Scientist: The target is a glutaredoxin family protein from Verrucomicrobiota: MKEKPIVYVKSGCPWCIEAEAYLKKKGIEYTVKEVRSDPAAMAEMVEISGQSKAPTMKLGGAVLADFGVEELVPFLAEQGVS

The starting antibody Fv, numbered sequentially along each chain, is: VH: QVQLKQSDAELVKPGASVKISCKASGYDVTSNGMHWVKQKPEQGLDWIGYILFLDDIIKYNEKFKDKVTLTADKSSSTASMHLNSLTSEDSAVYFCKRNTRKGSYWGQGTTLTVSS VL: DILMTQSHKFMSTSVGDRVSITCKASQDIDTDLAWYQQKPGRSPKVLIYSASNRHTGVPDRFTGSGSGTDFTLTISNVQSEDLTDYFCQQDAEVPFTFGVGTKLELK

Predicted starting complex, target first:
Amino acid sequence: MKEKPIVYVKSGCPWCIEAEAYLKKKGIEYTVKEVRSDPAAMAEMVEISGQSKAPTMKLGGAVLADFGVEELVPFLAEQGVS
Amino acid sequence: QVQLKQSDAELVKPGASVKISCKASGYDVTSNGMHWVKQKPEQGLDWIGYILFLDDIIKYNEKFKDKVTLTADKSSSTASMHLNSLTSEDSAVYFCKRNTRKGSYWGQGTTLTVSS
Amino acid sequence: DILMTQSHKFMSTSVGDRVSITCKASQDIDTDLAWYQQKPGRSPKVLIYSASNRHTGVPDRFTGSGSGTDFTLTISNVQSEDLTDYFCQQDAEVPFTFGVGTKLELK
Repeated sequence: MKEKPIVYVKSGCPWCIEAEAYLKKKGIEYTVKEVRSDPAAMAEMVEISGQSKAPTMKLGGAVLADFGVEELVPFLAEQGVS
Repeated sequence: QVQLKQSDAELVKPGASVKISCKASGYDVTSNGMHWVKQKPEQGLDWIGYILFLDDIIKYNEKFKDKVTLTADKSSSTASMHLNSLTSEDSAVYFCKRNTRKGSYWGQGTTLTVSS
Repeated sequence: DILMTQSHKFMSTSVGDRVSITCKASQDIDTDLAWYQQKPGRSPKVLIYSASNRHTGVPDRFTGSGSGTDFTLTISNVQSEDLTDYFCQQDAEVPFTFGVGTKLELK
């Protein structure tokens, strides 16, 4: 089974809200790291993606940075997550 | 192609209510929320709020929360905005828009005129 | 709420010139800024997203720059169809807010 996605979010971010709503509706379990209140999470997001905008997802060795749900859908398909 | 088609212009009396609709086509409506924007000629653009088709998440700009109710019907791909207790200050062009992370798509606008 | 300020309501230019329209945010919004063009009687059309990325089909003469609080839309080689209204909008946090717009006019 593939590793759980890690989703880096900023509280209040509309695209983060859309992304979490989508993942929950599809029954995809994931870990949330909130980057406004956790400097280590922000540093982690910047390290894996090269940028500081949320939402950003790490799924195994793959990273989807600064995304909308319209980008998340094909990314999940490429990674074998339905 | 992505299309957002809004209902026709409305001329209404003060105190009435109105429903402005926005029918989406050409994309999966569950991928993005539907946003609403008010434009008055001399005042520019005000963001009203958004609603997700996928679930019951709605966010309002606080200045509109007592004026506006947003609804969405996934089966018809239609988002609607209800405005209550209309006054002349509500006269404006209202737009629906699809916000993606890499752009936006706007409806053609619905002109609301509140006049006695 | 994040206030978006476009300091010039009107700007005069000539066809073929280079013009820069500015927008300032009241707090750091990283690159969460879009630029729109709106012609009279029409809905806005996105030109730039994420401060510097041209939306599909937007001519190369439109460039966006800036981050943090200070942003610029530059139009090189102004064409007659460019003489219209331009708005900035932040999409960092709700409520989304717009600048009041800059009307580009013929000198």

Colleague: All structures here, and all verdicts on whether binding rises, falls or holds, are computed rather than measured.

Scientist: VH N99, in CDR-H3, only grazes target W15. What does N99W do?

Colleague: The modelled interface improves, and this variant becomes the current lead. The tryptophan lies against W15 and hydrogen-bonds to it through the backbone. A broad ring probably covers that aromatic surface better than a small amide does. Nearby, VH H35 reaches target P14 and the VL A92 backbone bonds to target R36, though hydrogen bonds to target E70 are lost.

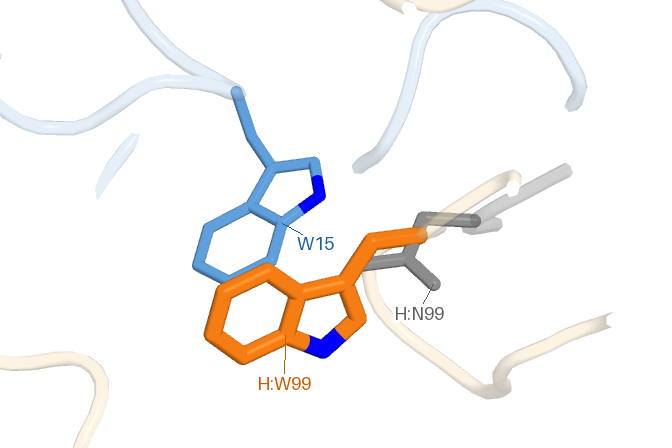
VH N99W beside target W15, with the old side chain in gray, the new one in orange and target residues in blue. Here and below, any dashes link polar atoms that lie close in one sampled model; some don't hold up in repeat predictions, and the text doesn't count them.

Scientist: VL S50, in CDR-L2, rests against target K53. How does S50P fare?

Colleague: Predicted binding is sharply reduced. Proline still meets K53, but VH W99 loses its backbone bond to target W15, and VH I57 leaves target I17. Proline restricts the backbone and cannot donate a hydrogen bond, so it may disturb the loop and shift the whole fit.

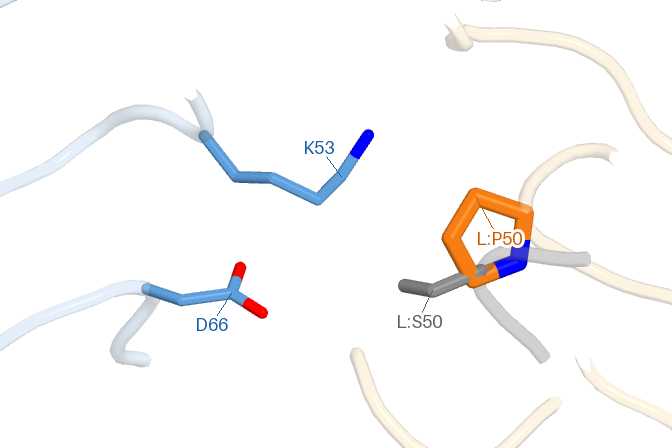
VL S50P with target K53 and D66.

Scientist: Next is VH H35L/R101S. H35, in CDR-H1, touches target P14. R101, in CDR-H3, lies along target W15, D66 and F67, forms a salt bridge with D66 and bonds to the A54 backbone, close to the like charge of K53.

Colleague: The pair is computed to be strongly unfavorable, and no reliable binding arrangement emerges, so I can't describe new contacts. Serine lacks the reach and charge of arginine, which is a plausible cause, but the replacement at VH 35 could also be responsible.

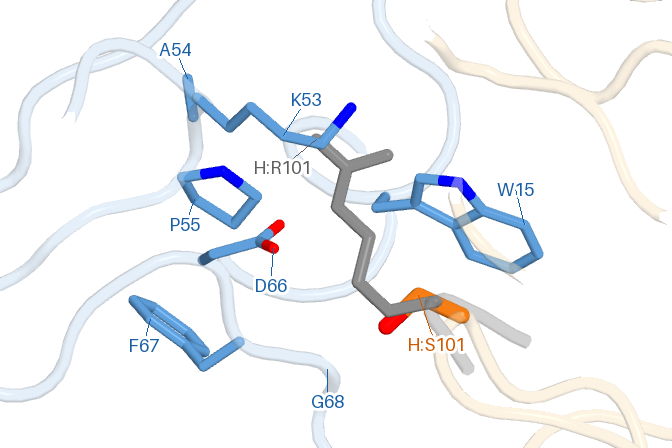
VH R101S with target W15, K53, A54, D66, F67 and neighboring residues.

Scientist: What about VH H35W alone, at that same contact with target P14?

Colleague: The modelled interface deteriorates badly. The new tryptophan finds no consistent target contact. VH W99 now touches P14 but loses its backbone bond to target W15, and VH Y50 comes away from P14. The site seems too tight for the larger ring.

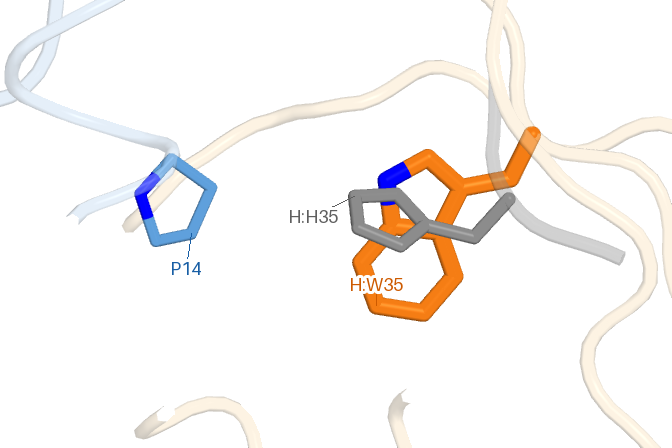
VH H35W near target P14.

Scientist: VH K102, in CDR-H3, forms a salt bridge with target E71, and VL F96, in CDR-L3, sits against target P14. What happens with VH K102R/VL F96H?

Colleague: Predicted binding is essentially unchanged, so the current lead stays. Arginine bridges to both D66 and E71 on the target and bonds to the D66 backbone, while histidine keeps the P14 contact. Both replacements may be neutral, or a gain from one may cancel a cost from the other.

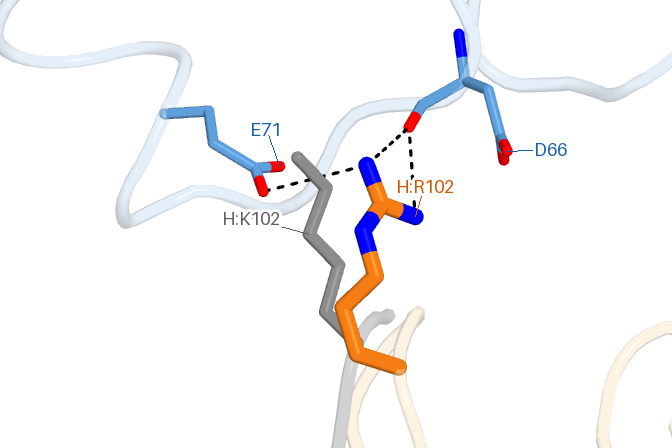
VH K102R with target D66 and E71.

Scientist: Consider VH L54W/VL V94H. The leucine, in CDR-H2, contacts A21 and K25 on a target helix, and the valine, in CDR-L3, just brushes target G12.

Colleague: That variant is expected to be a much weaker binder. Tryptophan bonds to the A21 backbone and stays against K25, and histidine reaches target P14. However, VH N32 loses its hold on target E18, and VH S31 leaves target V69. The added bulk may displace CDR-H1, though I can't say which replacement does it.

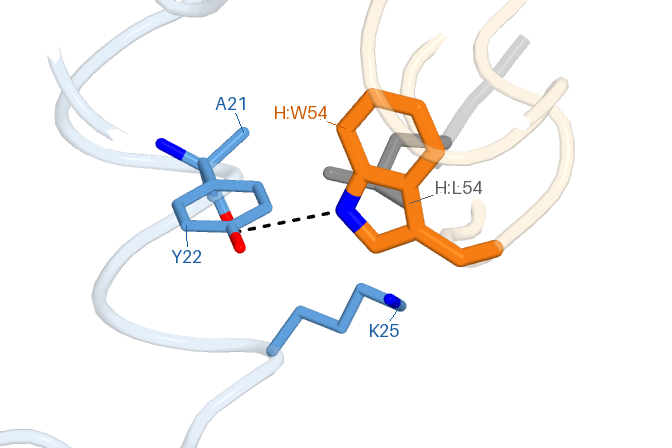
VH L54W with target A21, Y22 and K25.

Scientist: Now VH K102R/VL A92E. The lysine pairs with target E71, and the alanine, in CDR-L3, bonds to target R36 through its backbone.

Colleague: Together they are predicted to stabilize the complex, and both pass into the current lead. Glutamate keeps the backbone bond and adds a salt bridge to R36. Arginine keeps the E71 bridge and bonds to the target D66 backbone. Each charge faces an opposite one, which likely helps. Since K102R gave no net gain alongside VL F96H, A92E is a tempting explanation, but neither appears alone.

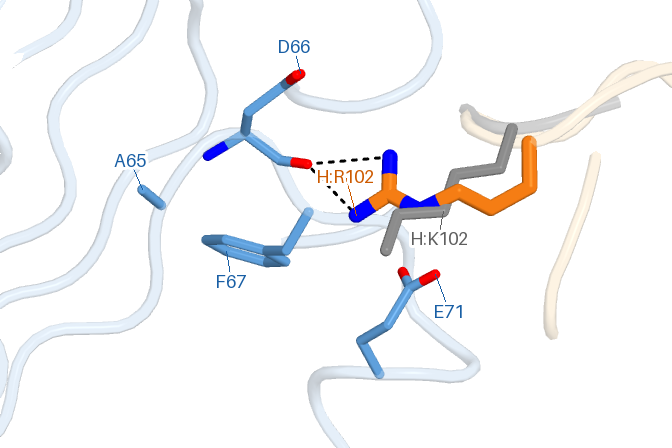
VH K102R with target A65, D66, F67 and E71.

Scientist: VH Y50, in CDR-H2, lies against target P14. What is the effect of Y50A?

Colleague: It is computed to be unfavorable. Alanine makes no lasting contact with the target, and VH H35 loses P14 too. Aromatic rings stack well on proline, so removing this one probably takes away a wall of the pocket around P14.

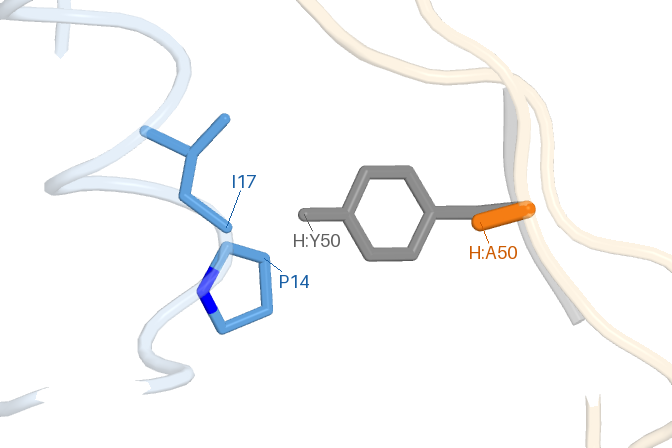
VH Y50A with target P14 and I17.

Scientist: And VH L52M/W99F? L52, in CDR-H2, makes only glancing contact with target I17, E18 and A21, while W99 rests on target W15 and bonds to it through the backbone.

Colleague: Predicted binding is reduced. Methionine settles against E18, and phenylalanine keeps both kinds of interaction with W15, so the contacts don't explain the drop. The smaller ring may cover less surface, or the flexible methionine may carry a cost.

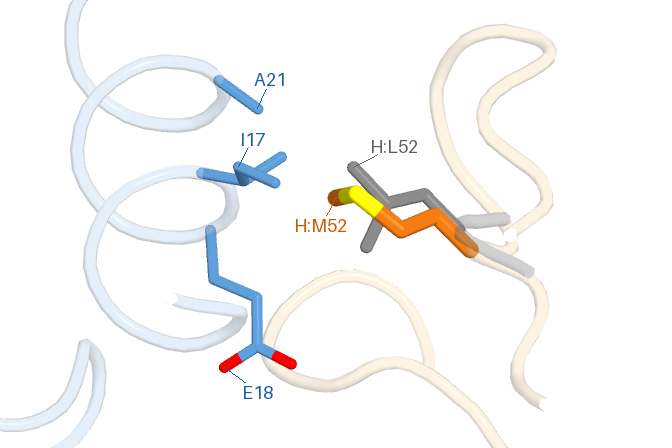
VH L52M with target I17, E18 and A21.

Scientist: VH T100, in CDR-H3, skims target W15 and E70, and VL T31, in CDR-L1, hydrogen-bonds to target K53. How does VH T100H/VL T31E turn out?

Colleague: It is predicted to destabilize the complex severely. Histidine makes only faint contact with target W15, E70 and E71. Glutamate loses the K53 bond without forming a salt bridge, and VH R101 slips off target F67. An opposite charge evidently needs the right geometry too, although either replacement could account for the loss.

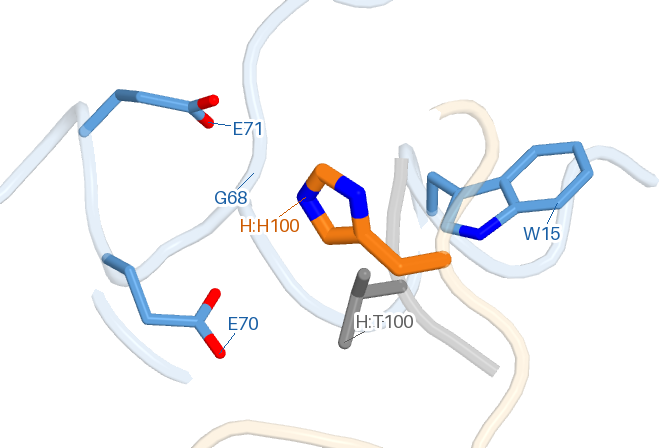
VH T100H with target W15, G68, E70 and E71.

Scientist: VH S31, in CDR-H1, touches target V69. What does S31T bring?

Colleague: The modelled interface is about as good as before, and the current lead keeps serine. Threonine makes the same V69 contact, so its extra methyl group appears to be tolerated without adding anything.

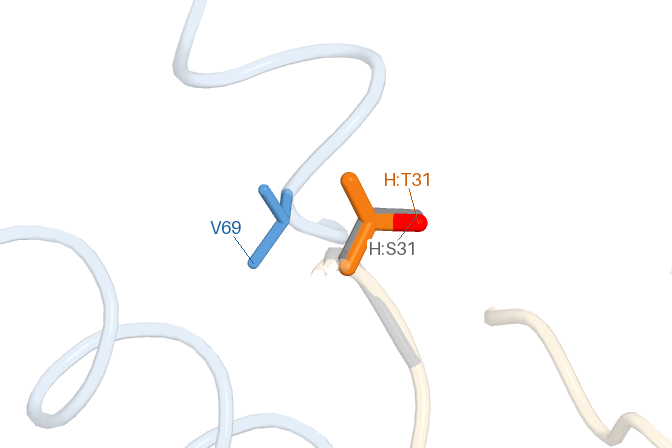
VH S31T beside target V69.

Scientist: Take VH S31A/VL V94Y, then, with the serine against target V69 and the valine at the fringe of target G12.

Colleague: The modelled interface deteriorates markedly. Alanine contacts target E70 instead, and tyrosine reaches target P14 and I17. Meanwhile VH H35 and Y50 lose P14, and VH N32 loses its bond to target E18. As with histidine earlier, a ring at VL 94 may intrude where the pose has little room, but both cases include another replacement.

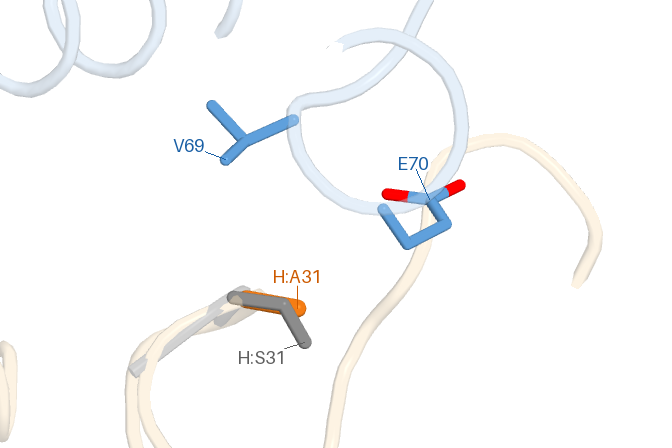
VH S31A with target V69 and E70, the old binder laid onto the new pose.

Scientist: What about VH R101K/VL E93Y? The arginine lies along target W15, D66 and F67, bridges to D66 and bonds to the A54 backbone, with K53 nearby. The glutamate, in CDR-L3, has no regular target contact.

Colleague: This is expected to be a stronger binder, and it becomes the current lead. Lysine preserves those favorable contacts without the close approach to positively charged K53. Tyrosine lies against target R36, and VL T31 gains a backbone bond to K53. Reduced repulsion and an aromatic face beside arginine could both contribute.

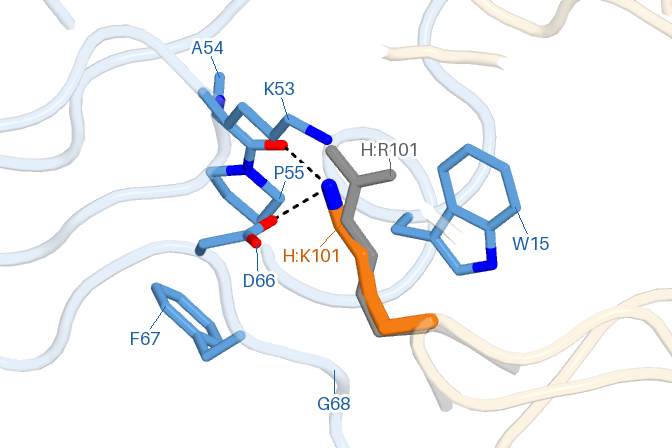
VH R101K with target W15, K53, A54, D66, F67 and neighboring residues.

Scientist: Next comes VH W99F/R102Y. W99 holds target W15, while R102 forms salt bridges with target D66 and E71 and bonds to the D66 backbone.

Colleague: Predicted binding falls steeply. Phenylalanine again keeps the W15 contacts. Tyrosine touches E71 and hydrogen-bonds to it, but the salt bridges and the D66 backbone bond disappear. Losing a positive charge at this acidic patch is a likely cause, though W99F is common to both unfavorable pairs containing it and may share the blame.

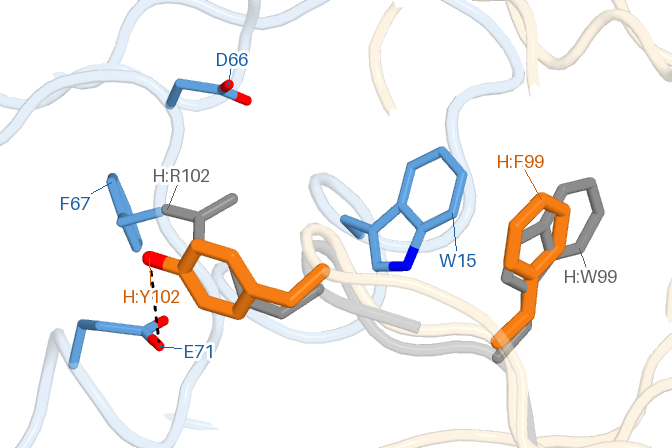
VH W99F/R102Y with target W15, D66, F67 and E71.

Scientist: VH N32, in CDR-H1, contacts and hydrogen-bonds to target E18, and VL Y93 rests on target R36. What follows from VH N32R/VL Y93W?

Colleague: The pair is computed to be roughly neutral and isn't carried forward. Arginine turns to target V69 and forms a salt bridge with E70, while VH R98 bridges to target E18 and E70. Tryptophan stays on R36, and VH R102 loses its bond to the target D66 backbone. It looks like an even exchange of contacts.

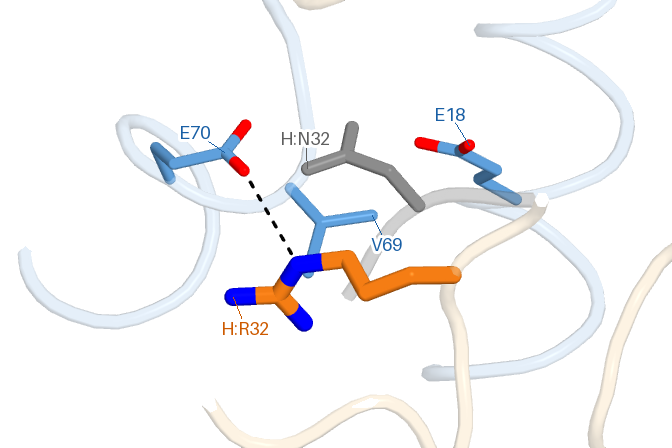
VH N32R with target E18, V69 and E70.

Scientist: VH T100 has only a light contact with target W15 in the current lead. What does T100Q do?

Colleague: It is predicted to destabilize the complex, even though glutamine adds a hydrogen bond to target E70. The contacts offer no explanation. Perhaps the compact, branched threonine supports the shape of CDR-H3, which would also fit the result with histidine there.

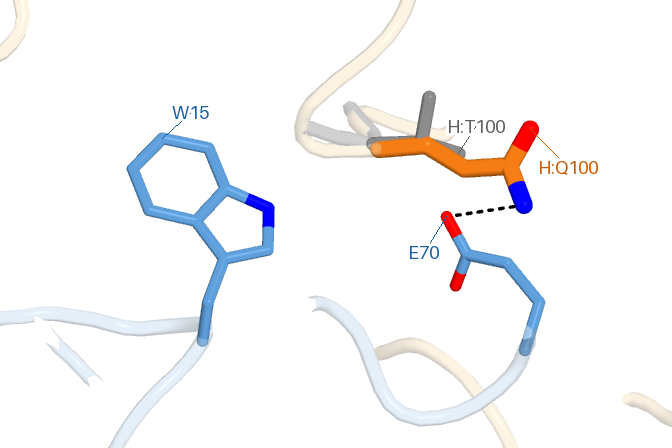
VH T100Q with target W15 and E70.

Scientist: Which design is best overall?

Colleague: The one carrying VH N99W/R101K/K102R and VL A92E/E93Y. Its predicted binding is greatly improved over the start, and its interface is modelled with confidence. Its sequence is: VH: QVQLKQSDAELVKPGASVKISCKASGYDVTSNGMHWVKQKPEQGLDWIGYILFLDDIIKYNEKFKDKVTLTADKSSSTASMHLNSLTSEDSAVYFCKRWTKRGSYWGQGTTLTVSS VL: DILMTQSHKFMSTSVGDRVSITCKASQDIDTDLAWYQQKPGRSPKVLIYSASNRHTGVPDRFTGSGSGTDFTLTISNVQSEDLTDYFCQQDEYVPFTFGVGTKLELK

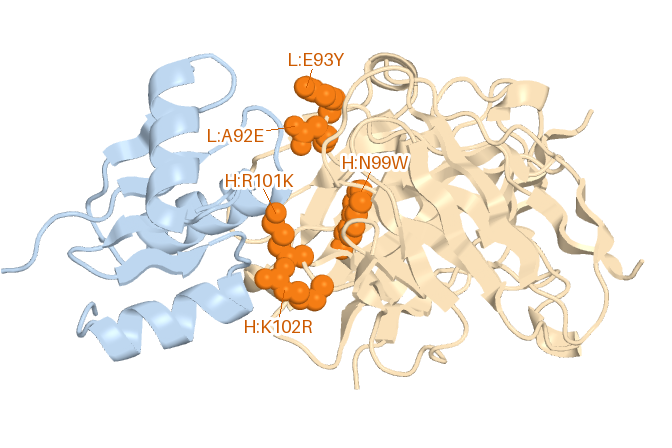
The whole final complex, with the target in pale blue, the binder in pale orange and side chains that differ from the start as orange spheres.

Scientist: So what does this target want from a binder?

Colleague: The predictions favor rings around target P14 and W15: tryptophan at VH 99, tyrosine at VH 50 and histidine at VH 35, with VL F96 alongside. At the acidic patch of target D66 and E71, they favor long, positive side chains, lysine at VH 101 and arginine at VH 102. Target R36 suits glutamate at VL 92 and an aromatic residue at VL 93, while target K53 is held by VL T31, D32 and S50. The preferences at VH 101 and 102 and VL 92 and 93 rest on paired replacements.

The predictions argue against proline at VL 50, tryptophan at VH 35, alanine at VH 50 and glutamine at VH 100. Less certainly, they discourage rings at VL 94, extra bulk at VH 54, and removing the positive charge from VH 101 or 102. A new contact often fails to improve predicted binding, especially when it comes at the expense of those around target P14, W15 and E18.